# Minibinder edits against a DUF3802 domain-containing protein

The target is a DUF3802 domain-containing protein from Gammaproteobacteria.

Target sequence: MRQTSVADTLREYLSLLELLDDAYWESGTMEHKDMLYDILSILNQEVAEINKLKRDDHHYPYEVMTEGMRRIVPRLERLDEQREAVILRTQTLTDFRDIVSSVMAILEAQLNP

Starting binder: SEKPELSLEELIEEFRKVFAEELKKRSLEEPEIFDAGKAAFKEIKRKYDADPMILLRVMDYETRKYVEELKNQ

All structures here are computed rather than measured, so every effect on binding is a prediction.

## Binder helix 2 and the start of helix 3

The first mutant changes Phe34 to Ala and Pro52 to Asp in the starting binder, which serves as the template until a mutant surpasses it. Phe34 rests against the target's Trp25, and Pro52 against its Asn44. The predicted effect is to reduce binding sharply, and both edits are dropped. No reliable pose emerges. Lost aromatic packing or added charge could each be responsible.

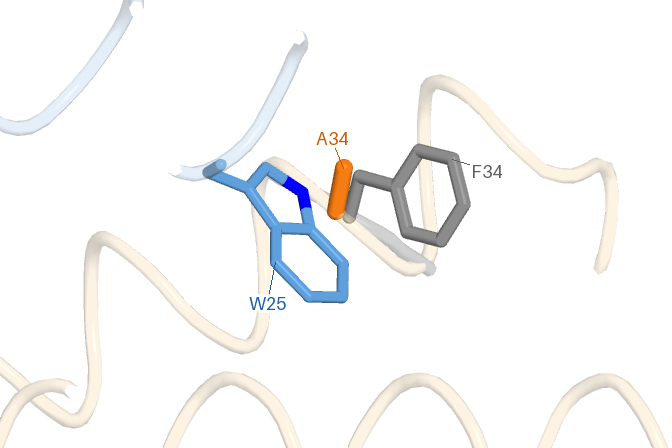
Phe34 to Ala near Trp25, laid onto the template's pose, with the old side chain gray, the new one orange and target residues blue. The close-ups each come from a single predicted structure, whose polar contacts are dashed; the description keeps to bonds found in a majority of the models.

Lys42, which forms a salt bridge with the target's Glu18, is next changed to Glu. The change is predicted to hurt binding and is not kept. The mutant's placement is uncertain, but the reversal probably turns attraction to an acidic surface into repulsion.

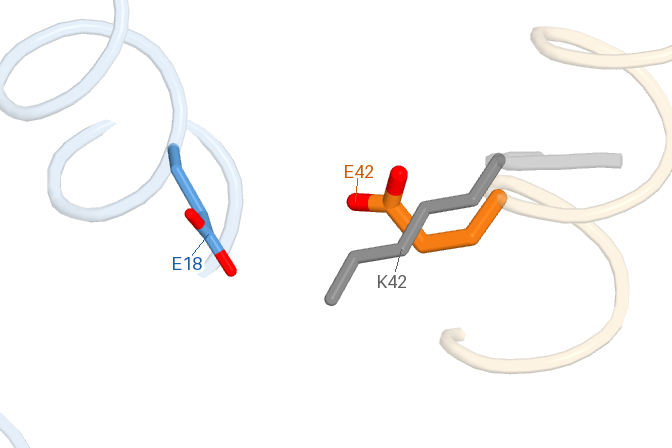
Lys42 to Glu, with the target's Glu18.

The following mutant combines Pro52 to Asn with Arg57 to Tyr, replacing residues that touch the target's Asn44 and Tyr37, respectively. With these edits the modeled interaction is undermined, so the template stands. There is no dependable pose to show whether the cost lies in losing the rigid proline or the long, charged arginine.

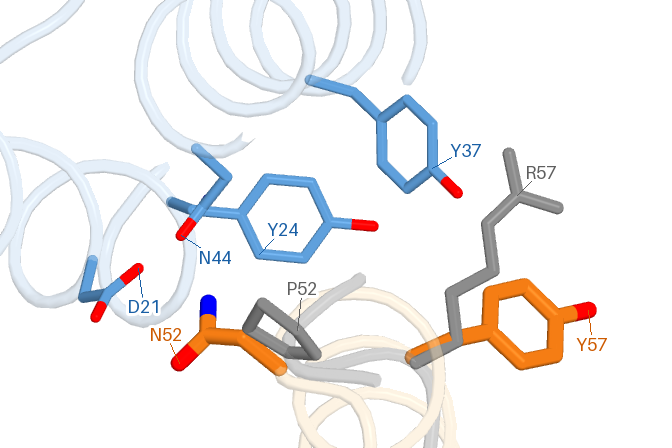
Arg57 to Tyr and Pro52 to Asn, with the target's Asp21, Tyr24, Tyr37 and Asn44.

Pro52 to Asp is then paired with Met53 to Leu. Beside the proline's contact with Asn44, Met53 lies across the target's Tyr37, Leu40 and Ser41. Predicted binding deteriorates greatly versus the template, and the pair is discarded. Docking is unresolved. Branched leucine may fit less well than flexible methionine, although Asp52, shared with the first mutant, is also suspect.

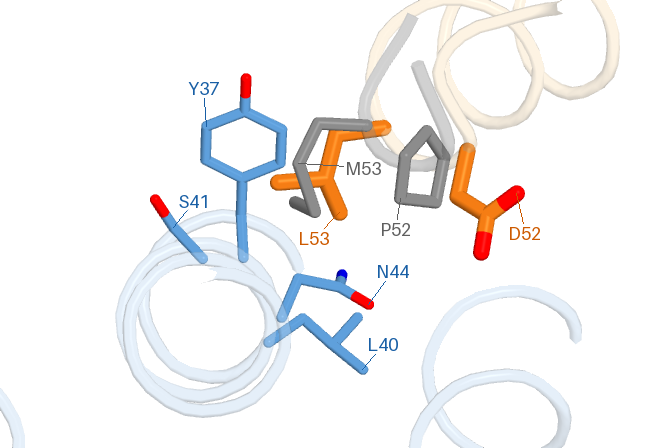
Met53 to Leu and Pro52 to Asp, with the target's Tyr37, Leu40, Ser41 and Asn44.

## Helix 3 against the target's Tyr24 and Trp25

Thr63 sits against the target's Trp25. The binder with Thr63 to Glu is expected to bind far less avidly than the template and is set aside. It finds no settled position, plausibly because a carboxylate is costly to bury against an indole ring, especially with the target's acidic Glu26 next in the chain.

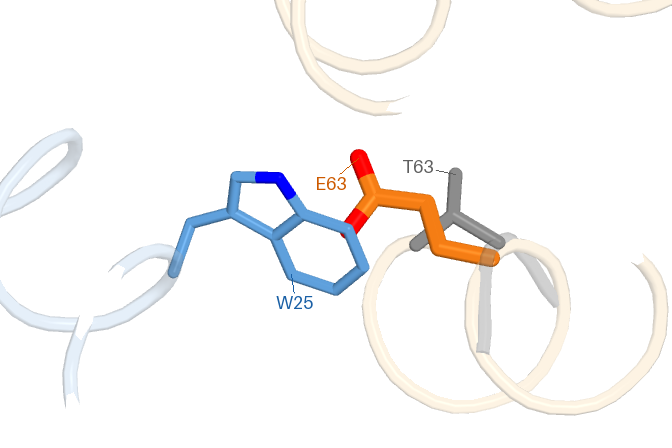
Thr63 to Glu, laid onto the template's pose, with the target's Trp25.

Leu56 to Trp and Arg57 to Tyr alter neighbors that contact the target's Tyr24 and Tyr37, respectively. Their computed effect is a large reduction in binding, and neither is retained. The pose is unreliable. Adjacent bulky rings may crowd a surface that already carries aromatic side chains.

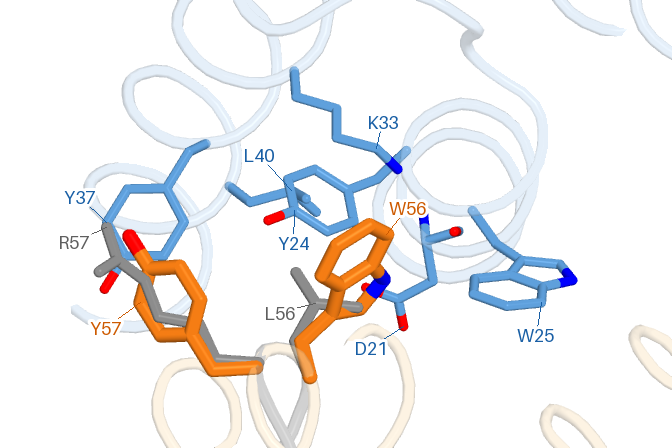
Leu56 to Trp and Arg57 to Tyr, laid onto the template's pose, with target residues including Tyr24, Trp25 and Tyr37.

Leu56 to Phe, on its own, probes the same contact with the target's Tyr24. The change severely hurts predicted binding and is dropped. No convincing complex forms. Since both residues are nonpolar, the site appears to select for leucine's size and shape as well as its hydrophobicity.

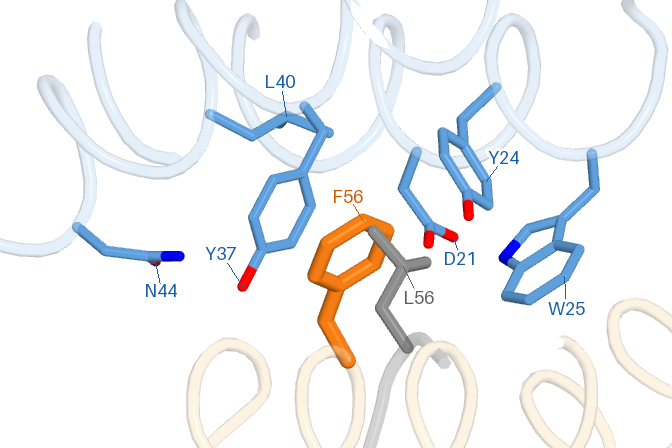
Leu56 to Phe, with target residues including Tyr24, Trp25, Tyr37 and Leu40.

One helical turn along, Met59 leans on the target's Trp25. With Met59 to Phe, the modeled interaction is reinforced, and this mutant becomes the template. Phe59 keeps the same partner, and its flat, rigid ring probably meets the indole more snugly than methionine does.

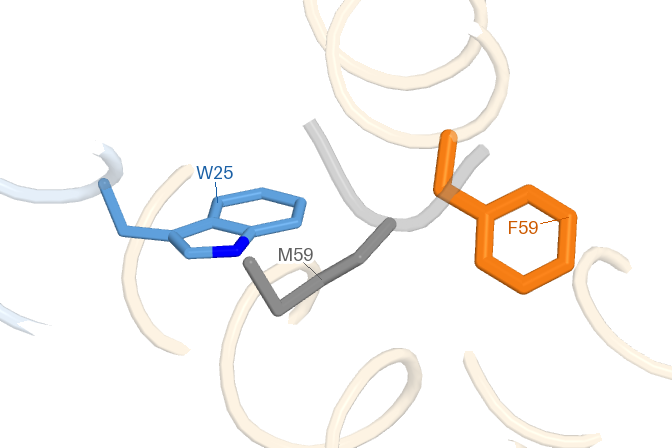
Met59 to Phe, with the target's Trp25.

## Both helices along the aromatic patch

The next edits are Lys38 to Met and Leu56 to Arg. In the new template, Lys38 touches the target's Trp25, pairs with Glu26 and lies near the like-charged Arg89, while Leu56 contacts Tyr24 and Trp25. Predicted binding deteriorates steeply, so the template is unchanged. The mutant cannot be placed with confidence. Either losing the salt bridge or putting a charge among the rings could account for this.

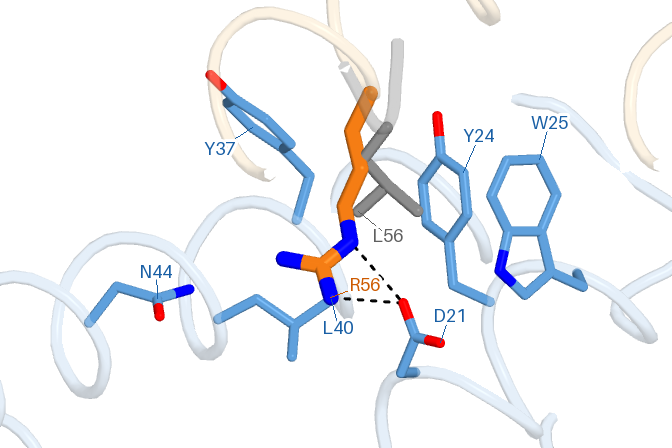
Leu56 to Arg, with target residues including Tyr24, Trp25, Tyr37 and Leu40.

Lys38 to Asn is combined with Arg57 to Glu, altering the lysine's contacts with the target's Trp25 and Glu26 and the arginine's with Tyr37. This binder is expected to bind much less avidly than the template and is not pursued. Its pose is indeterminate, but making the binder more negative probably suits this acidic face poorly.

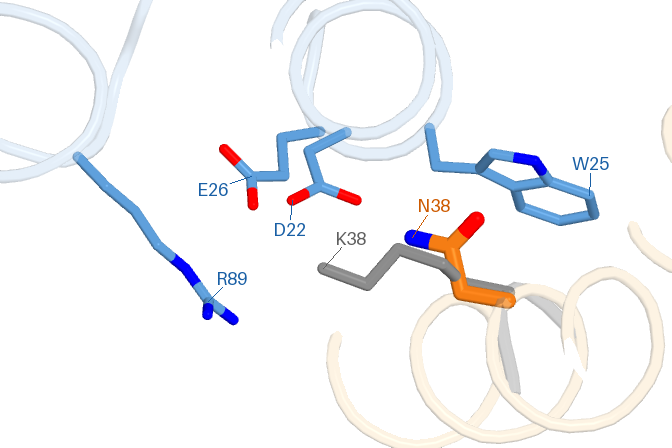
Lys38 to Asn, laid onto the template's pose, with the target's Asp22, Trp25, Glu26 and Arg89.

Met53 to Leu is now joined with Leu56 to Arg. Met53 spans the target's Tyr37, Leu40, Ser41 and Asn44, with a backbone hydrogen bond involving Tyr37, and Leu56 meets Tyr24 and Trp25. The predicted effect is to reduce binding heavily, and both edits are discarded. No trustworthy pose results. Disturbing these nonpolar anchors together may leave helix 3 poorly seated.

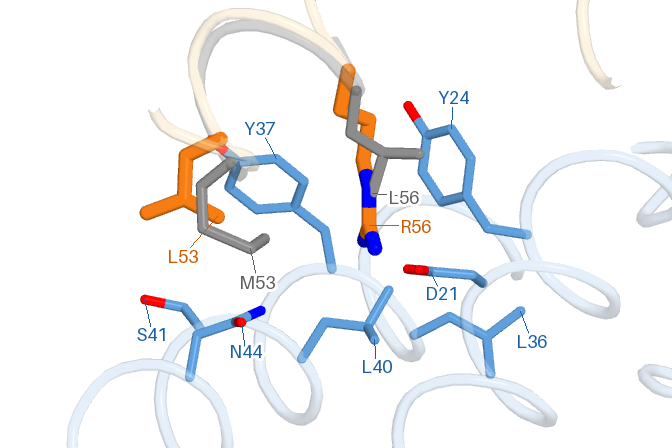
Met53 to Leu and Leu56 to Arg, laid onto the template's pose, with target residues including Tyr24, Tyr37, Leu40 and Ser41.

Leu56 to Phe returns alongside Arg64 to Gln. The leucine lies on the target's Tyr24 and Trp25, and the arginine against the like-charged Lys33. The change greatly hurts computed binding and is not adopted. Placement is again uncertain. Any relief of charge repulsion apparently cannot offset Phe56, which is strongly unfavorable alone.

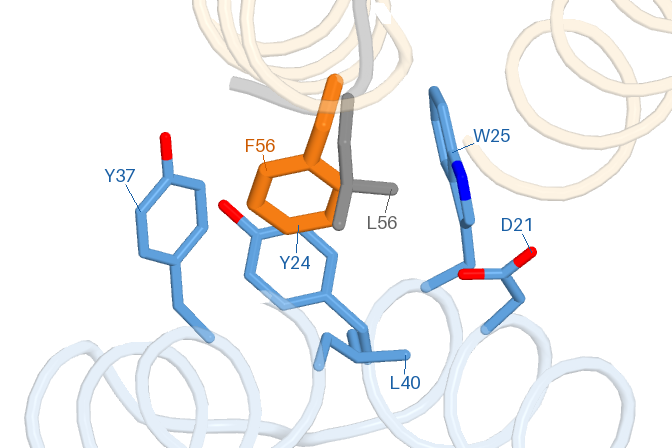
Leu56 to Phe, laid onto the template's pose, with target residues including Tyr24, Trp25 and Tyr37.

## Around the target's Trp25 and Arg89

Val58 to Ile alters a residue with no persistent target contact, while Phe59 to Met restores the original side chain against the target's Trp25. With these edits the modeled interaction is badly undermined, and the template stays. Ile58 makes no lasting contact and Met59 still touches Trp25, but the binder's Asp35 loses its salt bridge to the target's Arg89. The reversion probably explains part of the decline, given the earlier comparison at position 59.

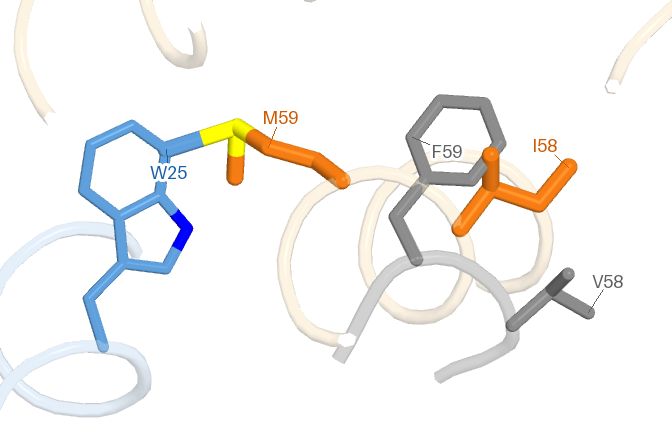
Phe59 to Met and Val58 to Ile, with the target's Trp25.

Asp35 to Pro and Leu56 to Val replace the partner of the target's Arg89 and the contact with its Tyr24 and Trp25. Predicted binding deteriorates drastically, and the mutant is abandoned. It has no well-defined pose. Proline removes the charge and may distort helix 2, while valine may be too short to reach the rings.

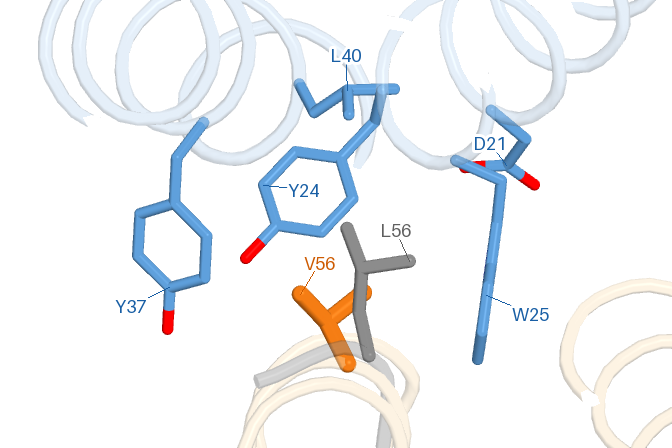
Leu56 to Val, laid onto the template's pose, with target residues including Tyr24, Trp25 and Tyr37.

Phe59 to Val puts a smaller residue where the ring meets the target's Trp25. This binder is expected to bind less avidly than the template, so Phe59 remains. Valine still reaches Trp25 but presumably covers less of it.

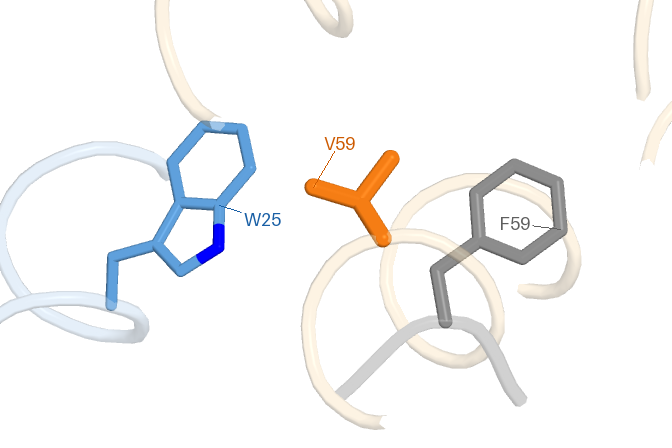
Phe59 to Val, with the target's Trp25.

Phe59 to Trp enlarges the same side chain facing the target's Trp25. Its predicted effect is to reduce binding, and it is not carried forward. Trp59 keeps that contact and also reaches the target's Asp21, so added contact alone is no guarantee. Of the residues tried here, phenylalanine seems best matched to the space.

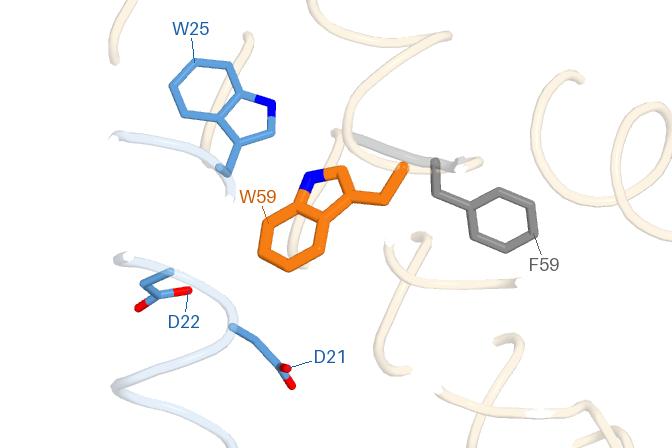
Phe59 to Trp, with the old binder laid onto the new pose and the target's Asp21, Asp22 and Trp25 drawn.

Pro31 to Glu is combined with Thr63 to Val. The proline has no consistent target contact, and the threonine touches the target's Trp25. The change is predicted to help binding, and both edits enter the template. Glu31 forms a salt bridge with the target's Arg89, Val63 stays on Trp25, and the binder's Arg57 gains a hydrogen bond to the target's Tyr24. Valine resembles threonine without the hydroxyl and may suit the indole better, consistent with the poor showing of Glu63. The gain cannot be assigned to either edit alone.

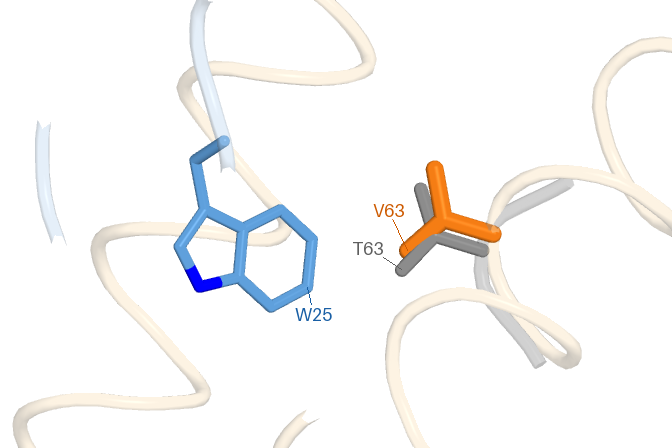
Thr63 to Val, with the target's Trp25.

## The periphery of the interface

Asp49 to Asn, in a loop, accompanies Tyr61 to Phe, in helix 3. Neither original residue contacts the target steadily. With these edits the computed interaction is reinforced, and the mutant becomes the template. The new residues also lack steady contacts, so the interface does not explain the gain. A less negative net charge or altered packing within the binder may contribute.

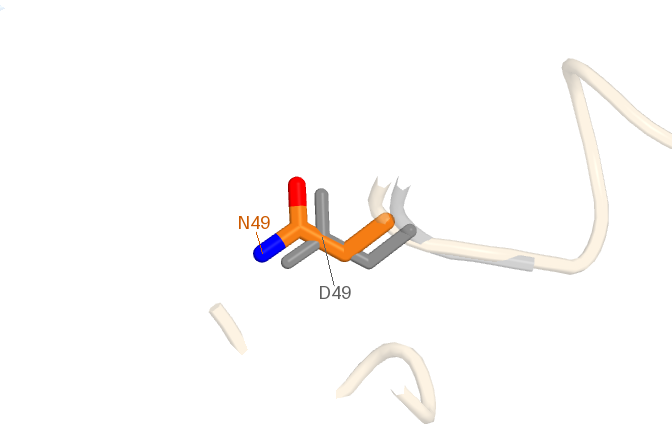
Asp49 to Asn, with no target residue close enough to be drawn.

Asp35 to Phe replaces a salt-bridge partner of the target's Arg89. Predicted binding deteriorates sharply versus the template, and Asp35 is kept. Phe35 lies against Arg89, and the binder's Lys38 no longer sits near that like charge, but the binder's Arg57 loses its hydrogen bond to the target's Tyr24 and its salt bridge to Asp34. Packing seems a poor substitute for the charge pair, and the distant losses suggest that the binder shifts.

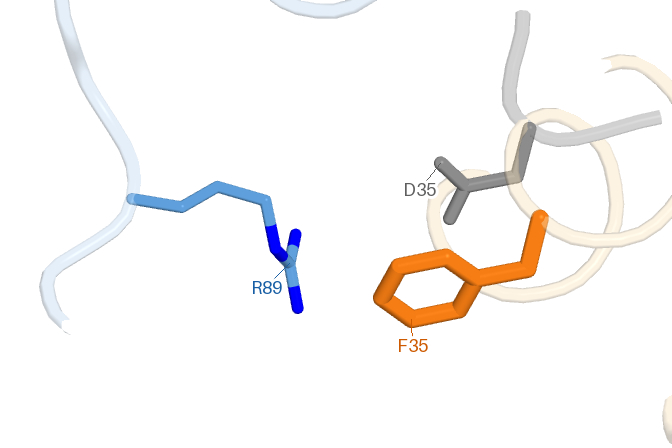
Asp35 to Phe, with the target's Arg89.

## The resulting complex

The best design carries Pro31 to Glu, Asp49 to Asn, Met59 to Phe, Tyr61 to Phe and Thr63 to Val. It is predicted to bind far better than the starting binder, with a confidently modeled interface.

Final binder: SEKPELSLEELIEEFRKVFAEELKKRSLEEEEIFDAGKAAFKEIKRKYNADPMILLRVFDFEVRKYVEELKNQ

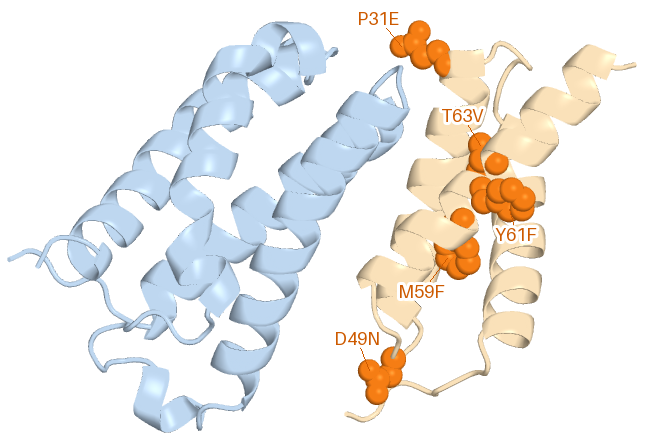
The whole final complex, with the target pale blue, the binder pale orange and side chains that differ from the start as orange spheres.

## What the target asks of a binder

The predictions favor close nonpolar packing around the target's Trp25, supplied by the binder's Phe34, Phe41, Leu56, Phe59 and Val63. Position 59 does best with phenylalanine, and position 63 with a small, uncharged side chain. Leu56 also meets the target's Tyr24 and Tyr37, and Met53 covers its Tyr37, Leu40, Ser41 and Asn44. Every mutant altering Leu56, Met53 or Pro52 fares worse, although among these edits only Leu56 to Phe is tested alone.

Around this core, the predictions favor complementary charges. The binder's Lys38, Lys42, Lys45 and Arg57 pair with the target's Glu26, Asp22, Asp21 and Asp34, respectively. Its acidic Glu31 and Asp35 engage the target's Arg89, and its Asp60 engages Lys33. The models argue against glutamate at binder positions 42 or 63, aromatic bulk at 56, smaller or larger substitutes for Phe59, and trading the Asp35 salt bridge for nonpolar contact.